# Designing a nanobody against an Hpt domain

The target is an Hpt domain-containing protein from an uncultured Sulfitobacter species. The binding site is mostly helical, with hydrophobic side chains lying among charged ones.

Target sequence: MKEPLEAAPEQSAVKAFSRMAPATVAEMLTIFPEEKLVDLVRKYVTDTSERLAKITEAGAAHDAKTIGEQAHSIKGSSLVLGFTDMAELARALEHRAREGQPCDDIISQIRSELADLVTCL

Starting nanobody: QVQLQESGGGLVQAGGSLRLSCAAAGRTDDIASYGWFRQAPGKEREFVGTMLWMFDDIYYADSVKGRFIISRDNAKNTVYLQMNSLKPEDTAVYYCAAGDAEEESPVLFDYWGQGTQVTVSS

This is the structural model for those sequences.
Amino acid sequence: MKEPLEAAPEQSAVKAFSRMAPATVAEMLTIFPEEKLVDLVRKYVTDTSERLAKITEAGAAHDAKTIGEQAHSIKGSSLVLGFTDMAELARALEHRAREGQPCDDIISQIRSELADLVTCL
Amino acid sequence: QVQLQESGGGLVQAGGSLRLSCAAAGRTDDIASYGWFRQAPGKEREFVGTMLWMFDDIYYADSVKGRFIISRDNAKNTVYLQMNSLKPEDTAVYYCAAGDAEEESPVLFDYWGQGTQVTVSS
């Protein structure tokens, strides 16, 4: 009979961890069980989706200040969980918004990165 | 840089309560996480609880769940650990930890306080 640890996290959850910085995953797993880390990633996805919706509205309203604030928040949450590619995109968005530069292509890249992460859950 | 200072430790009888404070000073704008840890003499440092501020998430070690409560006062840049129903096994030096959301250092806890002693007598 197999031992109890054969039922590791779902394959999609394991794929999500591979998008995180390895040092971050290692540190988090010393504190949180895998199921809790999956829960945190799901909270991140929900939070980031809500911020992207606000960014979309702010874009239509020509509200660069709101875009920058939301991008700053996405950068912070991405760094906490070690989603470094998303953090780089969010940093670039924050910078472009602050400079009054076009944001649509970076917003699309952030949306695509988030969609890819969702497929790993 | 962030400096953390714990306070509120002391001697208390079993069944009693204490509240620890962790005051953060310095560059506190980007703090993303707080944690409480403890170390009893001759033992390894043990996780007590975390507050991941950006996710409104608080998580406790099983040994303290239901007895300890983490909270935060944003105006004072202070995190608290309310410890209720204390047991002799809770005797330890308690450490506050914090991490910021800096790009170069995406780790959960970068900064540590000096600790405050909690002694629970039977």
């Amino acid at each position: 009979m197999k031992e109890p640890l054969e039922a590791a996290p779902e394959q999609s959850a394991v794929k999500a961890f591979s998008r995180m910085a390895p040092a971050t995953v290692a540190e988090m797993l010393t504190i949180f069980p895998e199921e809790k880390l999956v829960d945190l990633v799901r909270k991140y996805v929900t939070d980031t989706s809500e911020r992207l919706a606000k960014i979309t509205e702010a874009g239509a309203a020509h509200d660069a200040k709101t875009i920058g604030e939301q991008a700053h928040s996405i950068k912070g949450s991405s760094l906490v969980l070690g989603f470094t590619d998303m953090a780089e995109l969010a940093r670039a968005l924050e910078h472009r918004a602050r400079e009054g530069q076009p944001c649509d292509d970076i917003i699309s890249q952030i949306r695509s990165e988030l969609a890819d992460l969702v497929t790993c859950l | 840089q962030v400096q953390l200072q714990e306070s509120g430790g002391g001697l208390v009888q079993a069944g009693g309560s204490l509240r620890l404070s962790c005051a953060a000073a310095g560059r506190t704008d980007d703090i993303a996480s707080y944690g409480w840890f403890r170390q009893a003499p001759g033992k390894e440092r043990e996780f007590v609880g975390t507050m991941l501020w950006m996710f409104d998430d608080i998580y406790y070690a099983d040994s303290v769940k239901g007895r300890f409560i983490i909270s935060r006062d944003n105006a004072k840049n202070t995190v608290y650990l309310q410890m209720n129903s204390l047991k002799p096994e809770d005797t330890a030096v308690y450490y506050c930890a914090a991490g910021d959301a800096e790009e170069e250092s995406p780790v959960l806890f970068d900064y540590w306080g000096q600790g405050t002693q909690v002694t629970v007598s039977s």

Residues are numbered sequentially along each chain, not by an antibody scheme. All structures and binding outcomes here are computed, and none comes from an experiment. Each step changes the template, the best design so far.

## Step 1: p.Ala32Gly and p.Ala101Val

Ala32 in CDR1 grazes target Val80, while Ala101 in CDR3 rests on target Gly76 and Leu79. What follows from shrinking one and enlarging the other?

Result: Predicted binding is stronger, and this becomes the template. Gly32 has no lasting contact, and Val101 meets target Gly76 and Val80. Several CDR3 backbone hydrogen bonds disappear. Valine may cover this nonpolar surface better, but neither change is tested alone.

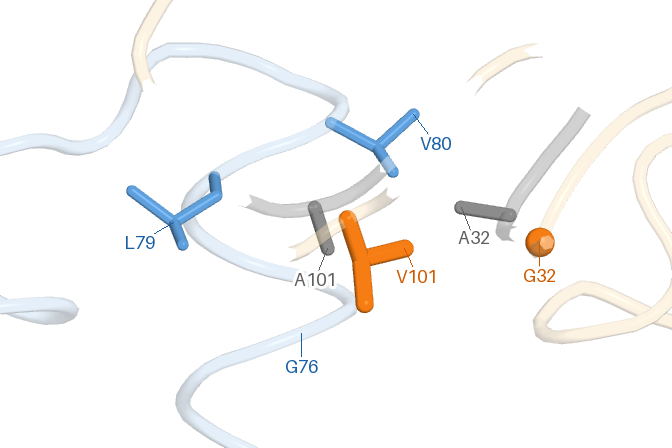
The p.Ala101Val and p.Ala32Gly changes with target Gly76, Leu79 and Val80, showing old side chains gray, new ones orange and target residues blue. Each close-up shows one of several predicted models, with close polar atoms joined by dashes; the text goes by what most predictions agree on, which may be fewer bonds.

## Step 2: p.Phe55His and p.Phe109Pro

Phe55 in CDR2 lies against target Tyr44, Ser77 and Leu81, and Phe109 in CDR3 against target Ile31. Can histidine and proline stand in?

Result: The predicted effect is strongly negative. No reliable binding pose emerges. Disturbing two hydrophobic contacts at once is a plausible cause.

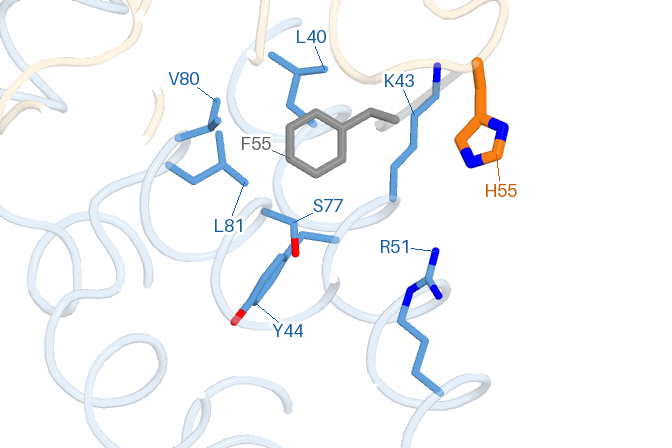
The p.Phe55His change, overlaid on the template's pose, with target Tyr44, Ser77 and Leu81.

## Step 3: p.Pro106Gly

Pro106 in CDR3 touches target Ala23. Does its rigid ring matter?

Result: Predicted binding is essentially unchanged, so the template stays. Gly106 only skims the target, while binder Asp30 and the Leu108 backbone gain hydrogen bonds to target His72 and Glu27, respectively. The ring seems dispensable.

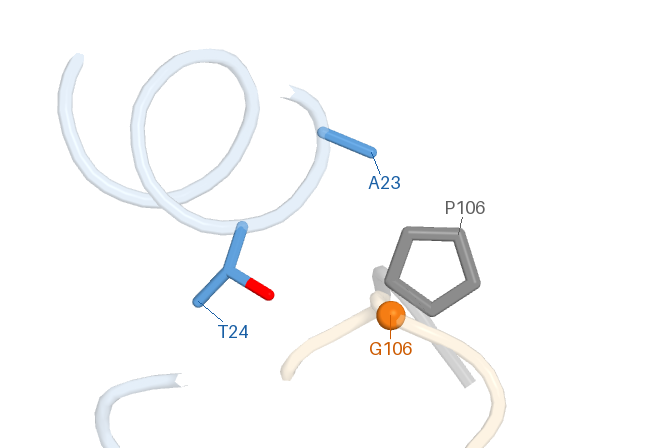
The p.Pro106Gly change with target Ala23 and Thr24.

## Step 4: p.Phe55Pro and p.Leu108Phe

Phe55 sits on target Tyr44, Ser77 and Leu81, and Leu108 in CDR3 on target Met28 and Phe32. What if the first becomes proline and the second aromatic?

Result: The pair is expected to reduce affinity sharply. Pro55 keeps target Leu81 but trades Tyr44 and Ser77 for Leu40 and Lys43. Phe108 reaches target Glu27 and Met28 but misses Phe32. Either altered fit could be responsible.

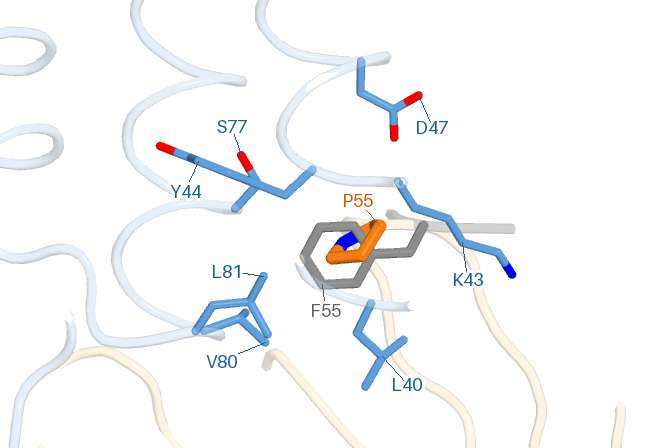
The p.Phe55Pro change with target Leu40, Lys43, Tyr44 and Leu81.

## Step 5: p.Asp57Ser

Asp57 in CDR2 forms salt bridges with target Lys36 and Lys43 and touches Leu40, but also lies near the like-charged Asp39. Is a neutral residue preferable?

Result: The change is computed to be highly unfavorable. Ser57 scarcely reaches target Leu40 and Lys43, and both salt bridges vanish. Attraction to the lysines apparently outweighs the repulsion.

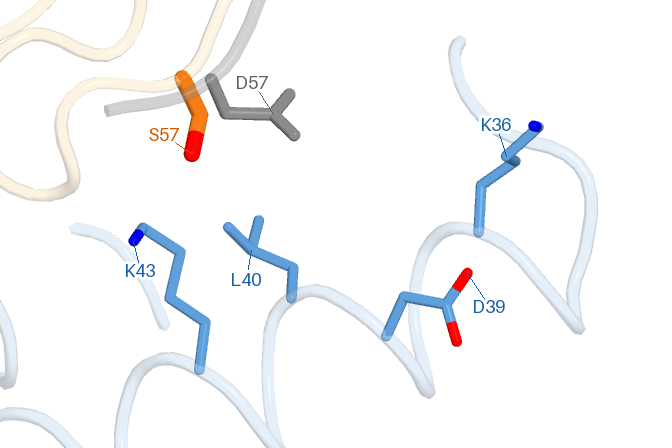
The p.Asp57Ser change with target Lys36, Asp39, Leu40 and Lys43.

## Step 6: p.Leu52Ser and p.Glu104Asp

Leu52 in CDR2 contacts target Leu40. Glu104 in CDR3 leans on target Leu79, near Glu88. How do shorter side chains fare?

Result: Predicted binding is weaker. Ser52 loses steady contact, and Asp104 only brushes target Leu79. Reduced packing at either position could explain this.

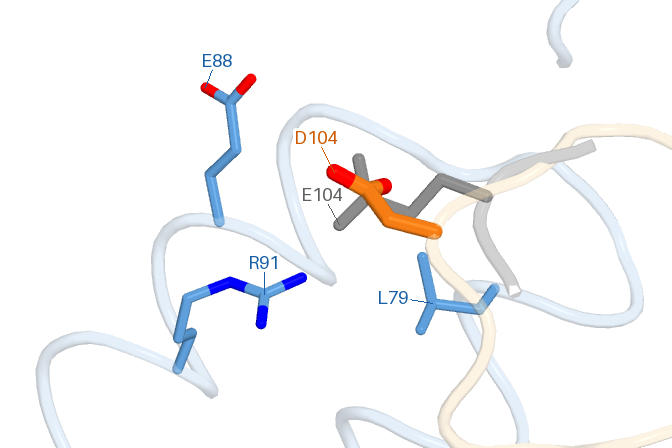
The p.Glu104Asp change with target Leu79, Glu88 and Arg91.

## Step 7: p.Asp57Ser and p.Phe109Tyr

Asp57 pairs with target Lys36 and Lys43, and Phe109 covers target Ile31. What happens when serine at 57 comes with a hydroxyl at 109?

Result: The predicted effect is strongly negative. Tyr109 retains target Ile31 and adds a backbone hydrogen bond to Glu27, but the salt bridges are gone. Given step 5, Ser57 probably suffices to explain the loss.

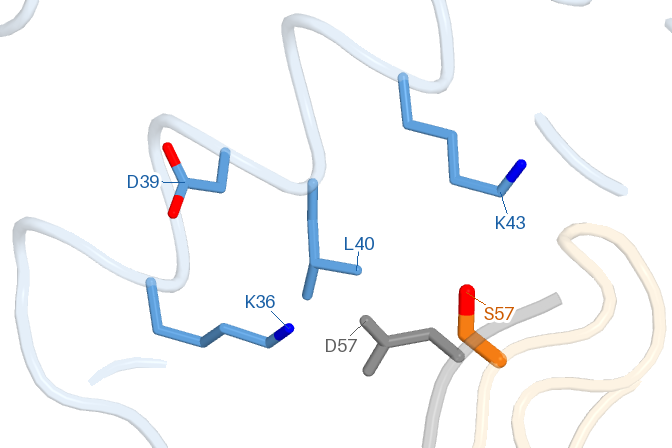
The p.Asp57Ser change with target Lys36 and Lys43.

## Step 8: p.Tyr59Asp

Tyr59 in CDR2 spans target Phe32, Pro33 and Lys36. What does an acid do beside that lysine?

Result: Predicted binding is much weaker. Asp59 forms a salt bridge with target Lys36 but abandons Phe32 and Pro33. An exposed ion pair seems a poor replacement for the ring's broad packing.

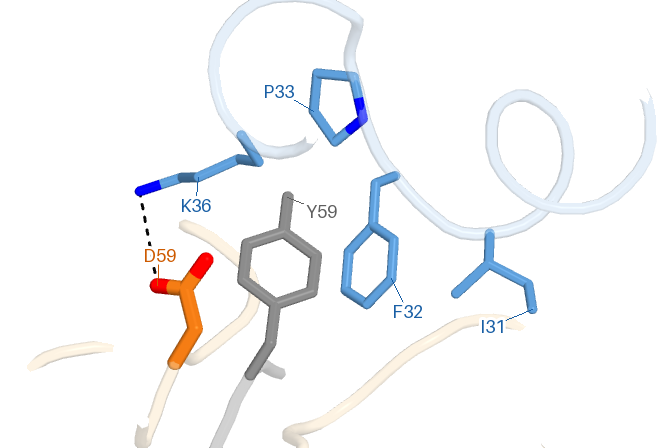
The p.Tyr59Asp change with target Phe32, Pro33 and Lys36.

## Step 9: p.Ser33Met

Ser33 in CDR1 has no consistent target contact. Does a longer side chain make a difference?

Result: The change is computed to be neutral and is not kept. Met33 reaches target Val80, while binder Leu108 exchanges target Phe32 for Glu27. Gains and losses may cancel.

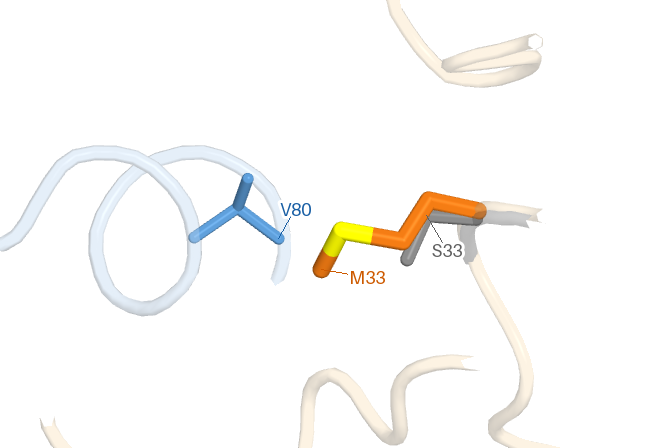
The p.Ser33Met change with target Val80.

## Step 10: p.Phe55Leu and p.Val107Ser

Phe55 contacts target Tyr44, Ser77 and Leu81, while Val107 in CDR3 lies against target Glu27. What do leucine and serine bring?

Result: The pair is expected to enhance affinity and forms the new template. Leu55 keeps those partners, and the backbones of Leu55 and binder Asp56 hydrogen-bond to target Lys43. Ser107 hydrogen-bonds to target Glu27, whose carboxylate plausibly suits a hydroxyl better than a methyl. Either change could contribute.

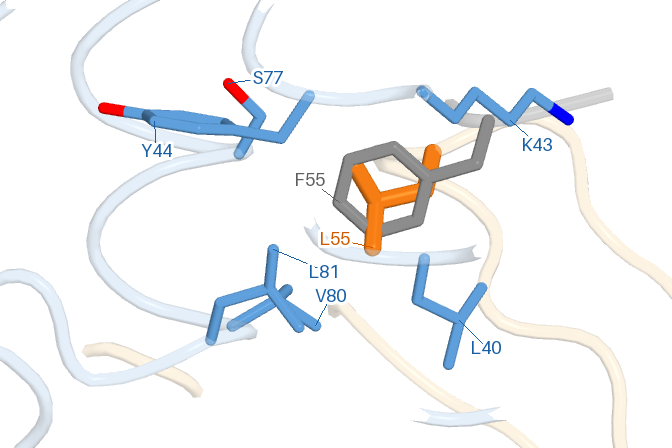
The p.Phe55Leu change with target Lys43, Tyr44, Ser77 and Leu81.

## Step 11: p.Tyr59Met and p.Val101Phe

Tyr59 covers target Phe32, Pro33 and Lys36, and Val101 now touches target Leu79 and Val80. Will other hydrophobic shapes serve?

Result: The predicted effect is markedly negative. Met59 keeps the same partners, while Phe101 meets target His72, Gly76 and Leu79 but leaves Val80. The contacts do not clearly explain so large a loss.

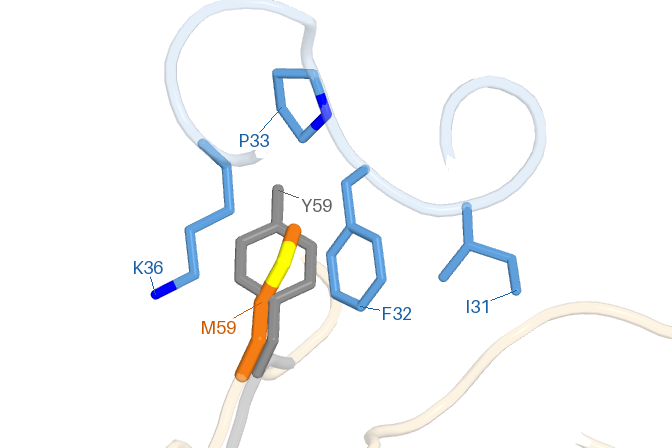
The p.Tyr59Met change with target Phe32, Pro33 and Lys36.

## Step 12: p.Leu55Glu and p.Tyr59Trp

Leu55 nestles against target Tyr44, Ser77 and Leu81, and Tyr59 against target Phe32, Pro33 and Lys36. How are a charge and a larger ring received?

Result: The pair is computed to be very unfavorable. The pose shifts and Glu55 makes no stable contact, though Trp59 keeps its partners. A charge probably fits this largely nonpolar patch badly, but tryptophan may share the blame.

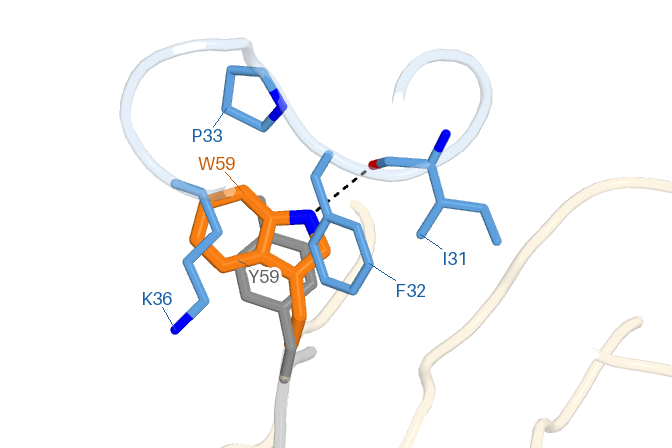
The p.Tyr59Trp change with target Phe32, Pro33 and Lys36.

## Step 13: p.Leu55Phe

Leu55 contacts target Tyr44, Ser77 and Leu81, and its backbone bonds to Lys43. What does restoring phenylalanine do, with binder Ser107 in place?

Result: Predicted binding is weaker. Phe55 touches more of the target, including Val80, but binder positions 55 and 56 lose their backbone hydrogen bonds to target Lys43. Leucine itself is therefore favored in this template, perhaps because it lets the loop settle better.

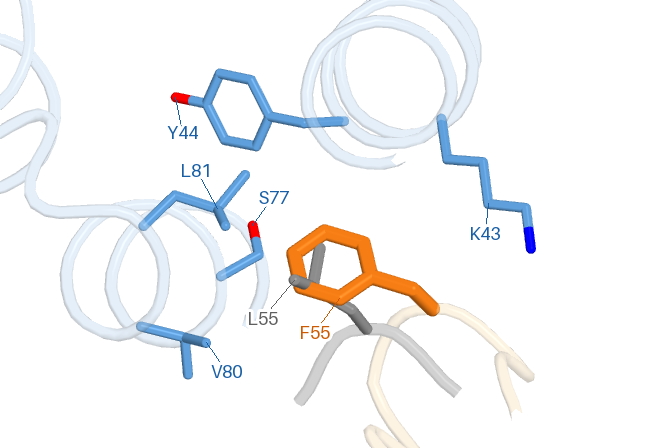
The p.Leu55Phe change with target Lys43, Tyr44, Val80 and Leu81.

## Step 14: p.Trp53Pro

Trp53 in CDR2 makes no lasting contact with the target. Does proline here matter?

Result: The predicted effect is positive, and the change enters the template. Pro53 has no steady contact either, so the contacts offer no explanation. Proline may stiffen CDR2 in a useful shape.

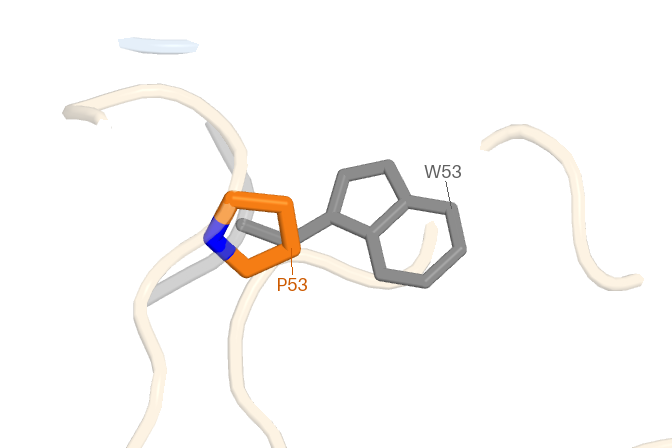
The p.Trp53Pro change, with no target residue near enough to draw.

## Step 15: p.Tyr59Asn and p.Leu108Thr

Tyr59 lies across target Phe32, Pro33 and Lys36. Leu108 touches target Glu27 and Met28, with a backbone hydrogen bond to Glu27. Can smaller polar residues do these jobs?

Result: The pair is expected to reduce affinity greatly. Asn59 loses target Pro33, and Thr108 keeps the hydrogen bond but trades target Met28 for Ile31. Poorer hydrophobic coverage at either position is a likely cause.

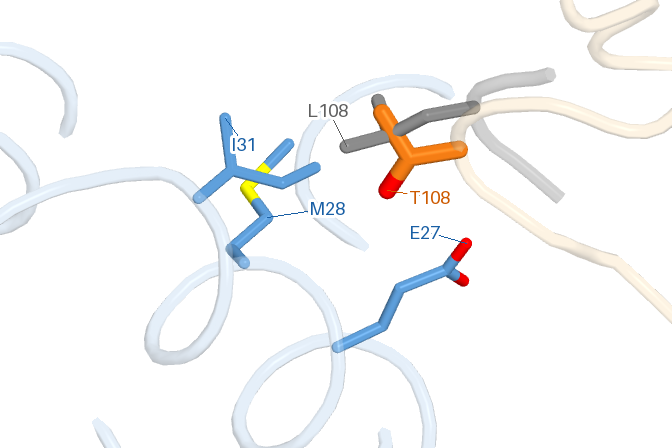
The p.Leu108Thr change with target Glu27, Met28 and Ile31.

## The resulting design

The best design comes from step 14 and carries p.Ala32Gly, p.Trp53Pro, p.Phe55Leu, p.Ala101Val and p.Val107Ser. Its predicted binding is much stronger than the starting nanobody's, and its interface is modelled with confidence.

Final sequence: QVQLQESGGGLVQAGGSLRLSCAAAGRTDDIGSYGWFRQAPGKEREFVGTMLPMLDDIYYADSVKGRFIISRDNAKNTVYLQMNSLKPEDTAVYYCAAGDVEEESPSLFDYWGQGTQVTVSS

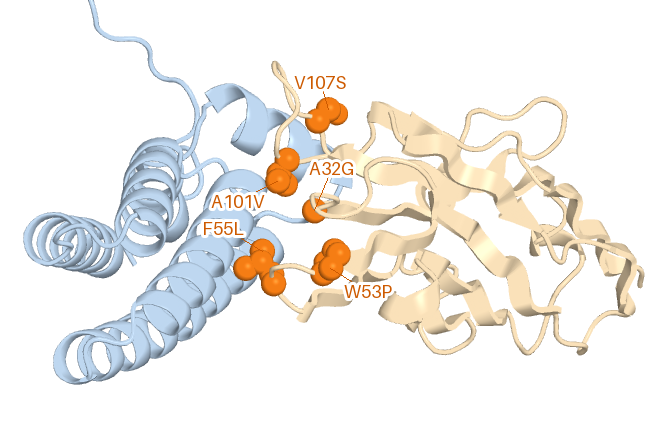
The final complex, with the target pale blue, the binder pale orange and side chains that differ from the start as orange spheres.

## What this target wants

In CDR2, the predictions favor an acid at 57 between target Lys36 and Lys43, tyrosine at 59 across target Phe32 and Pro33, and leucine at 55 against target Tyr44, Val80 and Leu81. Leu52 covers target Leu40, and proline is preferred over tryptophan at 53 despite lacking steady contact.

In CDR3, the favored design places Val101 on target Leu79 and Val80, Leu108 on target Met28, and Phe109, alongside framework Phe47, on target Ile31. Binder Ser107 hydrogen-bonds to target Glu27, and binder Glu102 pairs with target Lys75 and Arg91. These CDR3 roles are less certain, since none is tested alone.

The predictions argue against removing the charge at binder position 57 or replacing Tyr59, and against histidine, proline or glutamate at 55, although those three and most Tyr59 replacements come paired with other changes. They favor preserving the hydrophobic patches and the lysine salt bridges over simply adding contacts.